# Binder variants against phosphoglycolate phosphatase

The target is phosphoglycolate phosphatase from Actinomycetes.

Target sequence: MRSATPAGHAELEDYVRPVNPDHFWSTYEEFRPAYDAGHLSDSQYWGRIRALTDLAPFDVSQAVELDTEHLLEADEEMVDLVLRFIGEGHSVGILSNVPAALGAKVRASQPWLEECAAVTLSCDIGVAKPDPEAYHVAVDALGAQAKDTYFFDDRPDFVAGAQRVGLNAHLFTGPDSVRF

Starting minibinder sequence: LNEDELYNVRKYIKTKDGFLLAEYFEDLTAKEVEEVVEQAKKEGAFVYVYPKDGDPYDTSYYKFL

Predicted structure:
């Protein structure tokens, strides 16, 4: 139930000024699962990207700030949907791939997460979607069974991963696509 | 558990918001897994155990409280 914004990526790209933007973003994505799972520090993740894409030196803290700033922006319609479902008596959980730096900022800046039955962040559990354990931990955190749990994600590969572990998983295409 | 297999193990503590990874073990023997599980029971921790070479999408895994 989380997505990055394209505008946020443009600001980060403008700061880094990659000679080959496609190579930069492919490297960004290649190591992202390990970064999200907490297996790479900020310095390790950005250092690898810089080394592999031959970037000029940049401030790692600034790259982290730009990378996380746009990911902190909650979709207000999605938050309203979540809070409505909670108010209707549904047990709502979050399963999100986020690196530790973003995870700390998200928990500090988004108090609506405390209304959820569980918030499962990849950096907290050491695994990320589509790893089967990520889904198992999230379901167990809800105190539910996979067969009784609906899962929505805008990433088809994460939806497929959820389906393989027995969740009622569906592609998220907007608030109106969330049906039980 | 099989004595001829190795296992990867994640140990979690439950917080108010969900699970937090406390320890991760790779390449444990069945005996070492049993030791981790027994210690986790004493601590009230949760343990997930997977065969190292098993199919990650096979829902066969071991969960211990």
């Amino acid at each position: 139930m989380r997505s990055a914004t394209p505008a946020g990526h443009a600001e980060l790209e403008d700061y880094v000024r990659p000679v080959n933007p496609d190579h930069f973003w492919s490297t960004y994505e290649e190591f992202r699962p390990a970064y999200d799972a907490g297996h790479l520090s900020d310095s390790q993740y950005w250092g690898r990207i810089r080394a592999l894409t031959d970037l000029a030196p940049f401030d790692v803290s600034q790259a982290v700030e730009l990378d996380t700033e746009h990911l902190l922006e909650a979709d207000e319609e999605m938050v309203d949907l979540v809070l409505r479902f909670i108010g209707e008596g549904h047990s709502v959980g979050i399963l999100s791939n986020v690196p530790a730096a973003l995870g700390a900022k998200v928990r500090a800046s988004q108090p609506w997460l405390e209304e959820c039955a569980a918030v499962t962040l990849s950096c907290d559990i050491g695994v990320a979607k589509p790893d089967p354990e990520a889904y198992h931990v999230a379901v167990d955190a809800l105190g539910a069974q996979a067969k009784d749990t609906y899962f929505f994600d805008d990433r088809p590969d994460f939806v497929a991963g959820a389906q393989r572990v027995g969740l009622n998983a569906h592609l998220f295409t907007g608030p109106d696509s969330v049906r039980f | 558990l099989n004595e001829d297999e190795l296992y990867n193990v994640r140990k979690y503590i439950k917080t108010k918001d969900g699970f937090l990874l406390a320890e991760y073990f790779e390449d444990l023997t069945a005996k070492e897994v049993e030791e981790v599980v027994e210690q986790a029971k004493k601590e009230g921790a949760f343990v997930y155990v997977y065969p190292k070479d098993g199919d990650p999408y096979d829902t066969s895994y071991y969960k211990f409280l």

All structures and binding effects are computed, not measured, with a model scoring each interface.

## Step 1: Y48N, Y50G

On the binder's third strand, Y48 lies against target E133 and V137 and hydrogen-bonds to D140, while Y50 also contacts E133. Changing them to asparagine and glycine is predicted to diminish binding, so the starting design remains the current lead. The model cannot place the variant reliably, perhaps because too little side chain remains to cover this target helix.

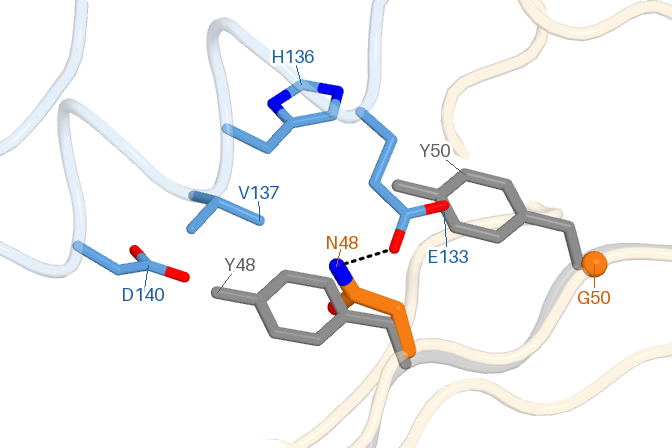
Y48N and Y50G near target E133, V137 and D140, with old side chains gray, new ones orange and target residues blue. Each close-up shows one of several predicted models, with close polar atoms joined by dashes; the description keeps to bonds found in a majority of the models.

## Step 2: Y50V, T59I, Y61R

Binder Y50 touches target E133, loop residue T59 has no consistent partner, and fourth-strand Y61 rests on target H136. The variant is far superior by the score and becomes the current lead. V50 only grazes E133, but I59 packs against target P132 and E133, and R61 keeps H136 while forming a salt bridge with target D140. Added nonpolar contact and charge pairing may both contribute.

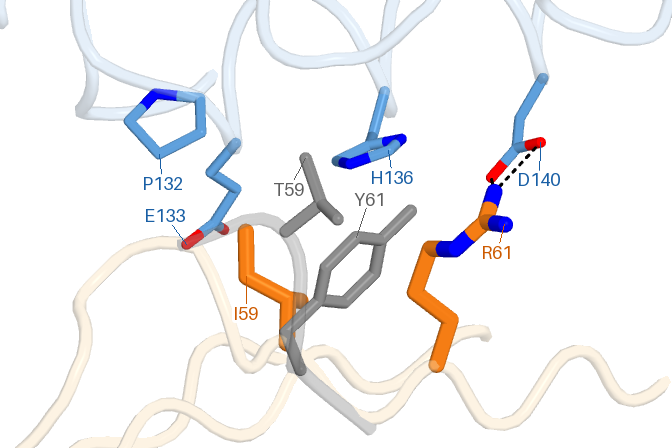
Y61R and T59I near target P132, E133, H136 and D140, with the old binder overlaid on the new pose.

## Step 3: D17G, V50L, I59F

Binder loop residue D17 forms a salt bridge with target R107 and a backbone hydrogen bond with V119. V50 grazes target E133, and I59 covers P132 and E133. By the model, the variant is far less likely to bind. G17 has only a backbone bond to R107, L50 makes no lasting contact, and F59 trades P132 for target H136. Losing the salt bridge and the fit against proline plausibly contributes.

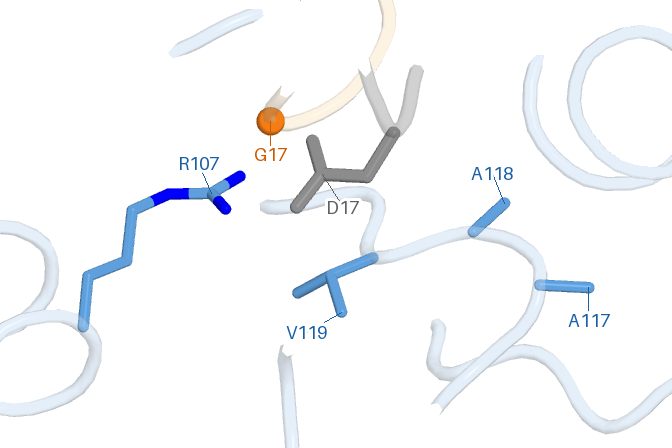
D17G beside target R107, A117, A118 and V119.

## Step 4: P56I, Y57A, R61L

Binder P56 brushes target P132, neighboring Y57 contacts P132, R164 and V165, and R61 engages target H136 and D140. The result is inferior by the score. I56 packs against P132, but A57 retains only R164 and L61 only H136. The gain probably cannot offset the missing ring and charge.

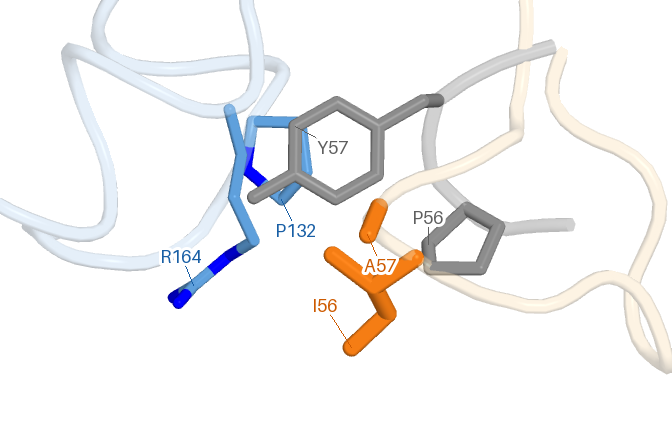
Y57A and P56I near target P132 and R164, with the old binder overlaid on the new pose.

## Step 5: F19L, L20Y, F46L

On the binder's second strand, F19 covers target V137, D140 and A141, and L20 contacts target D124. Third-strand F46 scarcely reaches D140. These changes are predicted to boost binding, and all carry forward. L19 and L46 keep their predecessors' contacts. Y20 adds a hydrogen bond to target R107, while binder D17 loses its salt bridge there. This step alone cannot show which change helps.

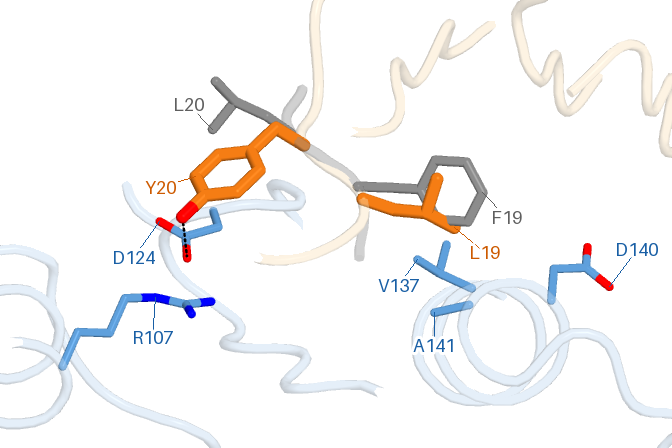
F19L and L20Y near target R107, D124, V137, D140 and A141.

## Step 6: D17Q, I59K

In the current lead, D17 makes a backbone hydrogen bond to target R107, and I59 sits on target P132 and E133. Replacing both gives a far inferior design by the score. Q17 only skims the target, K59 has no stable partner, and binder R61 loses its salt bridge to target D140. Lysine may suit position 59 poorly despite the nearby glutamate.

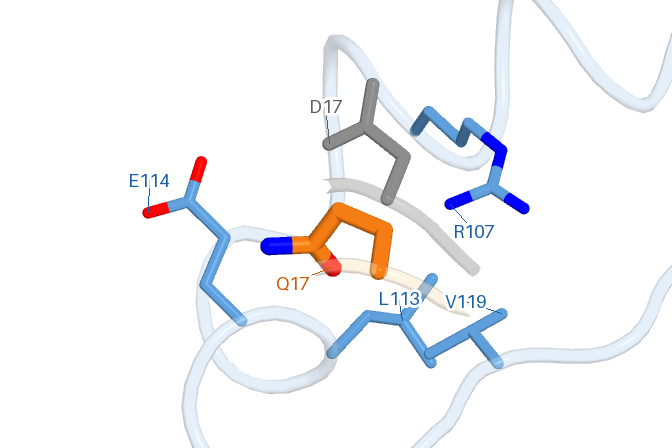
D17Q near target R107, L113, E114 and V119.

## Step 7: L19F, Y20L

Binder L19, on target V137, D140 and A141, and Y20, on target R107 and D124, revert to their starting identities. The variant is more likely to bind, by the model, and becomes the current lead. Binder D17 regains its R107 salt bridge, and Y12 its hydrogen bond to the target I125 backbone, which may explain the gain. Only F46L now separates this design from the step 2 lead, so that change is favorable, though its marginal contact does not explain why.

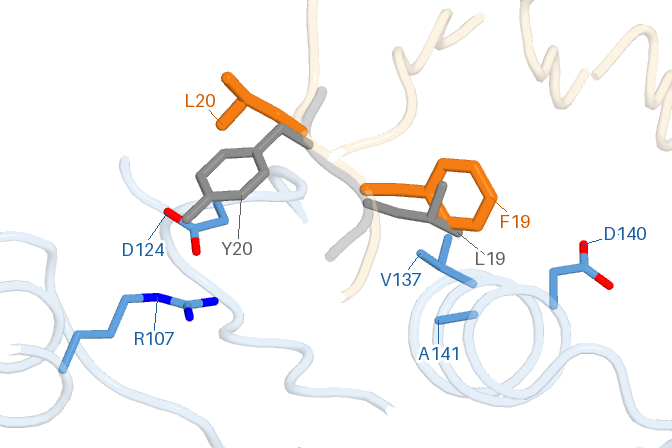
L19F and Y20L near target R107, D124, V137, D140 and A141.

## Step 8: Y48S, I59D, R61D

Binder Y48 spans target E133, H136, V137 and D140, I59 contacts P132 and E133, and R61 rests on H136. The changes are predicted to diminish binding sharply. No dependable bound arrangement emerges. The new aspartates may repel E133 and D140, while serine is probably too small to replace the ring.

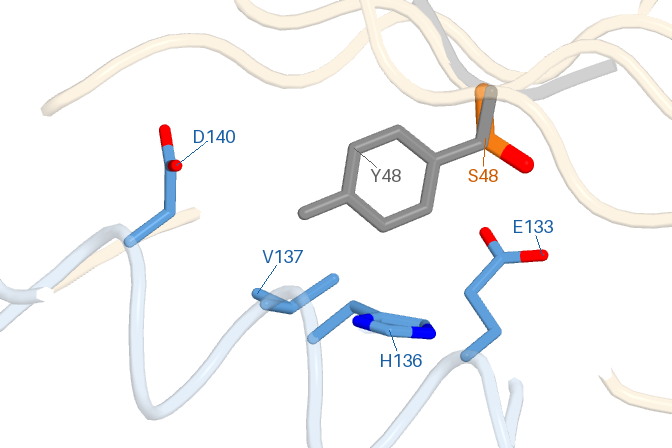
Y48S beside target E133, H136, V137 and D140.

## Step 9: Y48V, Y57D, I59H

Binder Y48 lies along the target helix from E133 to D140, while Y57 and I59 both meet target P132. The variant is far inferior by the score. Its placement is uncertain, plausibly because two aromatic rings and a nonpolar side chain are lost together.

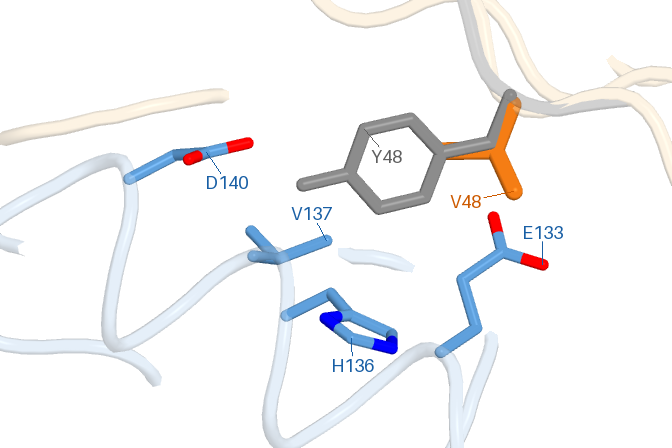
Y48V near target E133, H136, V137 and D140, with the variant overlaid on the earlier pose.

## Step 10: Y12I, L20F, Y57N

Y12, on the binder's first strand, hydrogen-bonds to target E133 and the I125 backbone. L20 touches target D124, and Y57 contacts P132, R164 and V165. The model rates this variant less likely to bind. The binder shifts, with F20 reaching target A118, V119, T120 and A141. I12 still touches target I125 and V137 but lacks the hydrogen bonds, and N57 disengages. These losses seem to outweigh the new contacts.

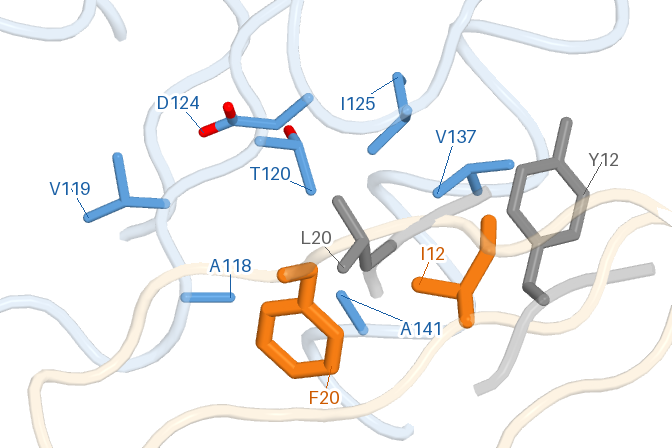
Y12I and L20F near target A118, V119, T120, I125, V137 and A141.

## Step 11: F19D, Y57N

Binder F19 covers target V137, D140 and A141, and Y57 lies against target P132, R164 and V165. Predicted binding is greatly diminished, and the model finds no convincing complex. Aspartate would put negative charge beside D140 on an otherwise nonpolar patch, likely compounding the loss of both rings.

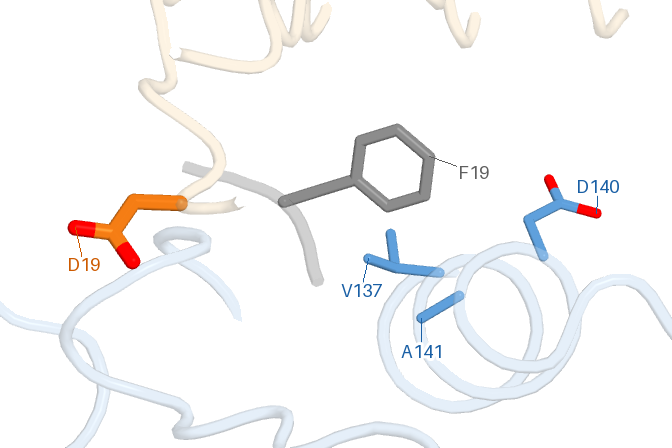
F19D near target V137, D140 and A141, with the variant overlaid on the earlier pose.

## Step 12: Y12W, F19K, I59H

Binder Y12 bonds to target I125 and E133, F19 covers the target patch around V137, and I59 meets P132 and E133. By the model, this combination is much less likely to bind. Its contacts cannot be assigned reliably. Tryptophan may crowd its site, and lysine and histidine may be too polar for theirs.

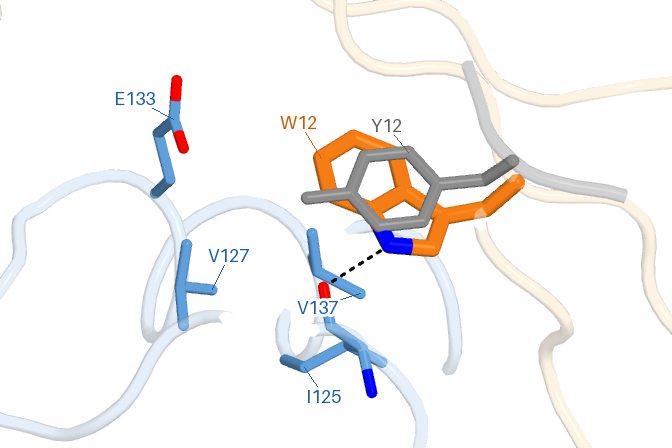
Y12W near target I125, V127, E133 and V137.

## Step 13: V50H, R61N

Binder V50 lightly touches target E133, and R61 leans on target H136. The pair of changes is inferior by the score. H50 gains packing and a hydrogen bond with E133, but N61 loses touch with the target. The extra bond apparently does not compensate for shortening residue 61.

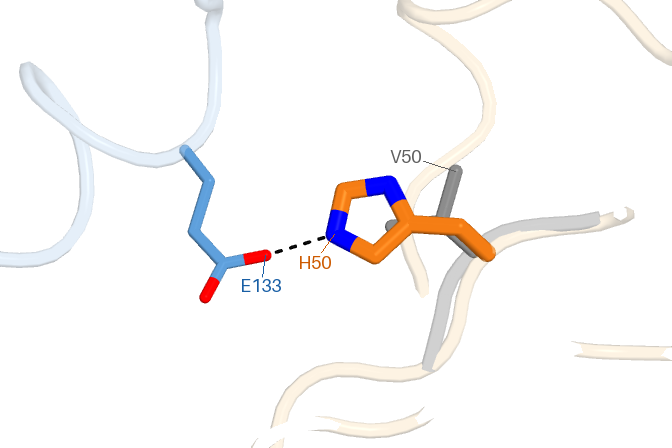
V50H beside target E133.

## Step 14: R10K, Y57V, I59Y

First-strand R10 contacts target V127 and forms a salt bridge with E133, while Y57 and I59 share target P132. These changes are predicted to diminish binding substantially. K10 keeps the bridge but loses V127, V57 retains only P132, and Y59 moves to target H136. Binder R61 loses H136, and K63 its salt bridge to target D140, suggesting that the bulkier residue 59 may disturb its neighbors.

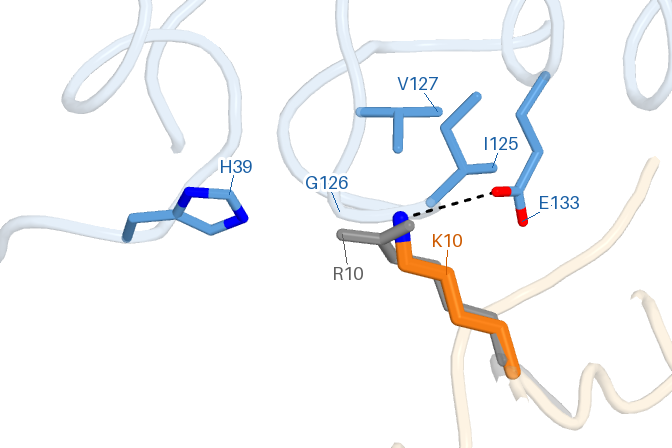
R10K near target H39, I125, G126, V127 and E133.

## Step 15: R10L, L21V, Y57E

Binder R10 pairs with target E133, second-strand L21 contacts target I125 and bonds to the D124 backbone, and Y57 covers target P132, R164 and V165. The variant is far inferior by the score and has no well-defined binding mode. A lost salt bridge and reduced packing are plausible causes.

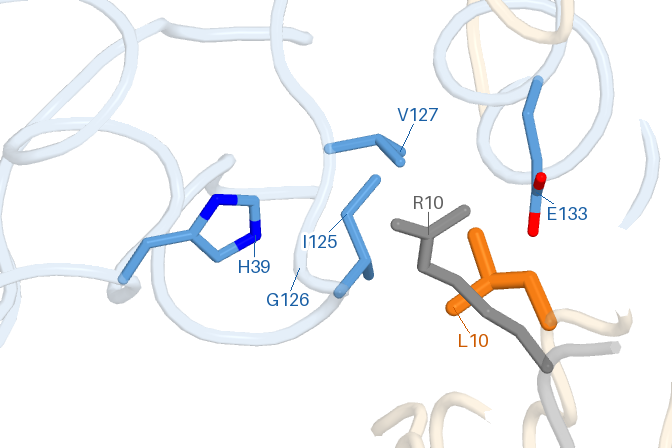
R10L near target I125, V127 and E133, with the variant overlaid on the earlier pose.

## The resulting design

The best design by the score comes from step 7. It carries F46L, Y50V, T59I and Y61R, has a confidently modelled interface, and is predicted to be far more likely to bind than the start.

Final sequence: LNEDELYNVRKYIKTKDGFLLAEYFEDLTAKEVEEVVEQAKKEGALVYVVPKDGDPYDISRYKFL

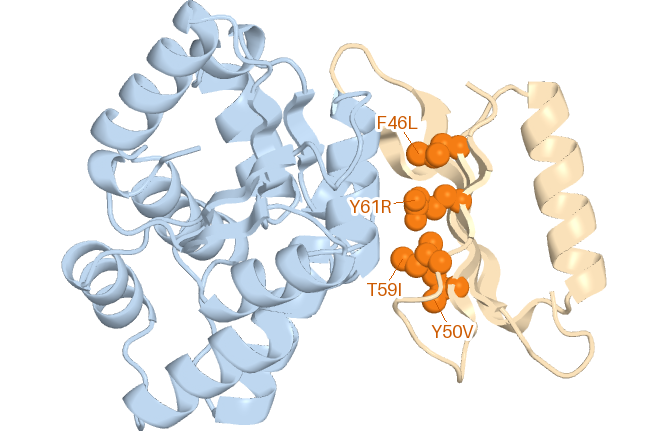
The final complex, with the target pale blue, the binder pale orange and side chains differing from the start as orange spheres.

## What the target wants from a binder

The predictions favor aromatic and nonpolar coverage of the target helix from P132 to A141: phenylalanine at binder position 19, hydrogen-bonding tyrosines at 12 and 48, and tyrosine at 57 with isoleucine at 59 around P132. Complementary charges surround this core, with binder R10, D17 and K63 pairing with target E133, R107 and D140, respectively. Binder R61 lies on target H136 and sometimes bridges to D140, while the backbones of D17 and L21 bond to target V119 and D124. The preferred design also has leucine at 20 and 46 and valine at 50.

Because changes come in groups, most single-position preferences are inferences. The predictions disfavor variants that shrink the rings at 48 or 57, put charge at 19, add acids near target E133 and D140, or replace I59 with an aromatic or charged residue.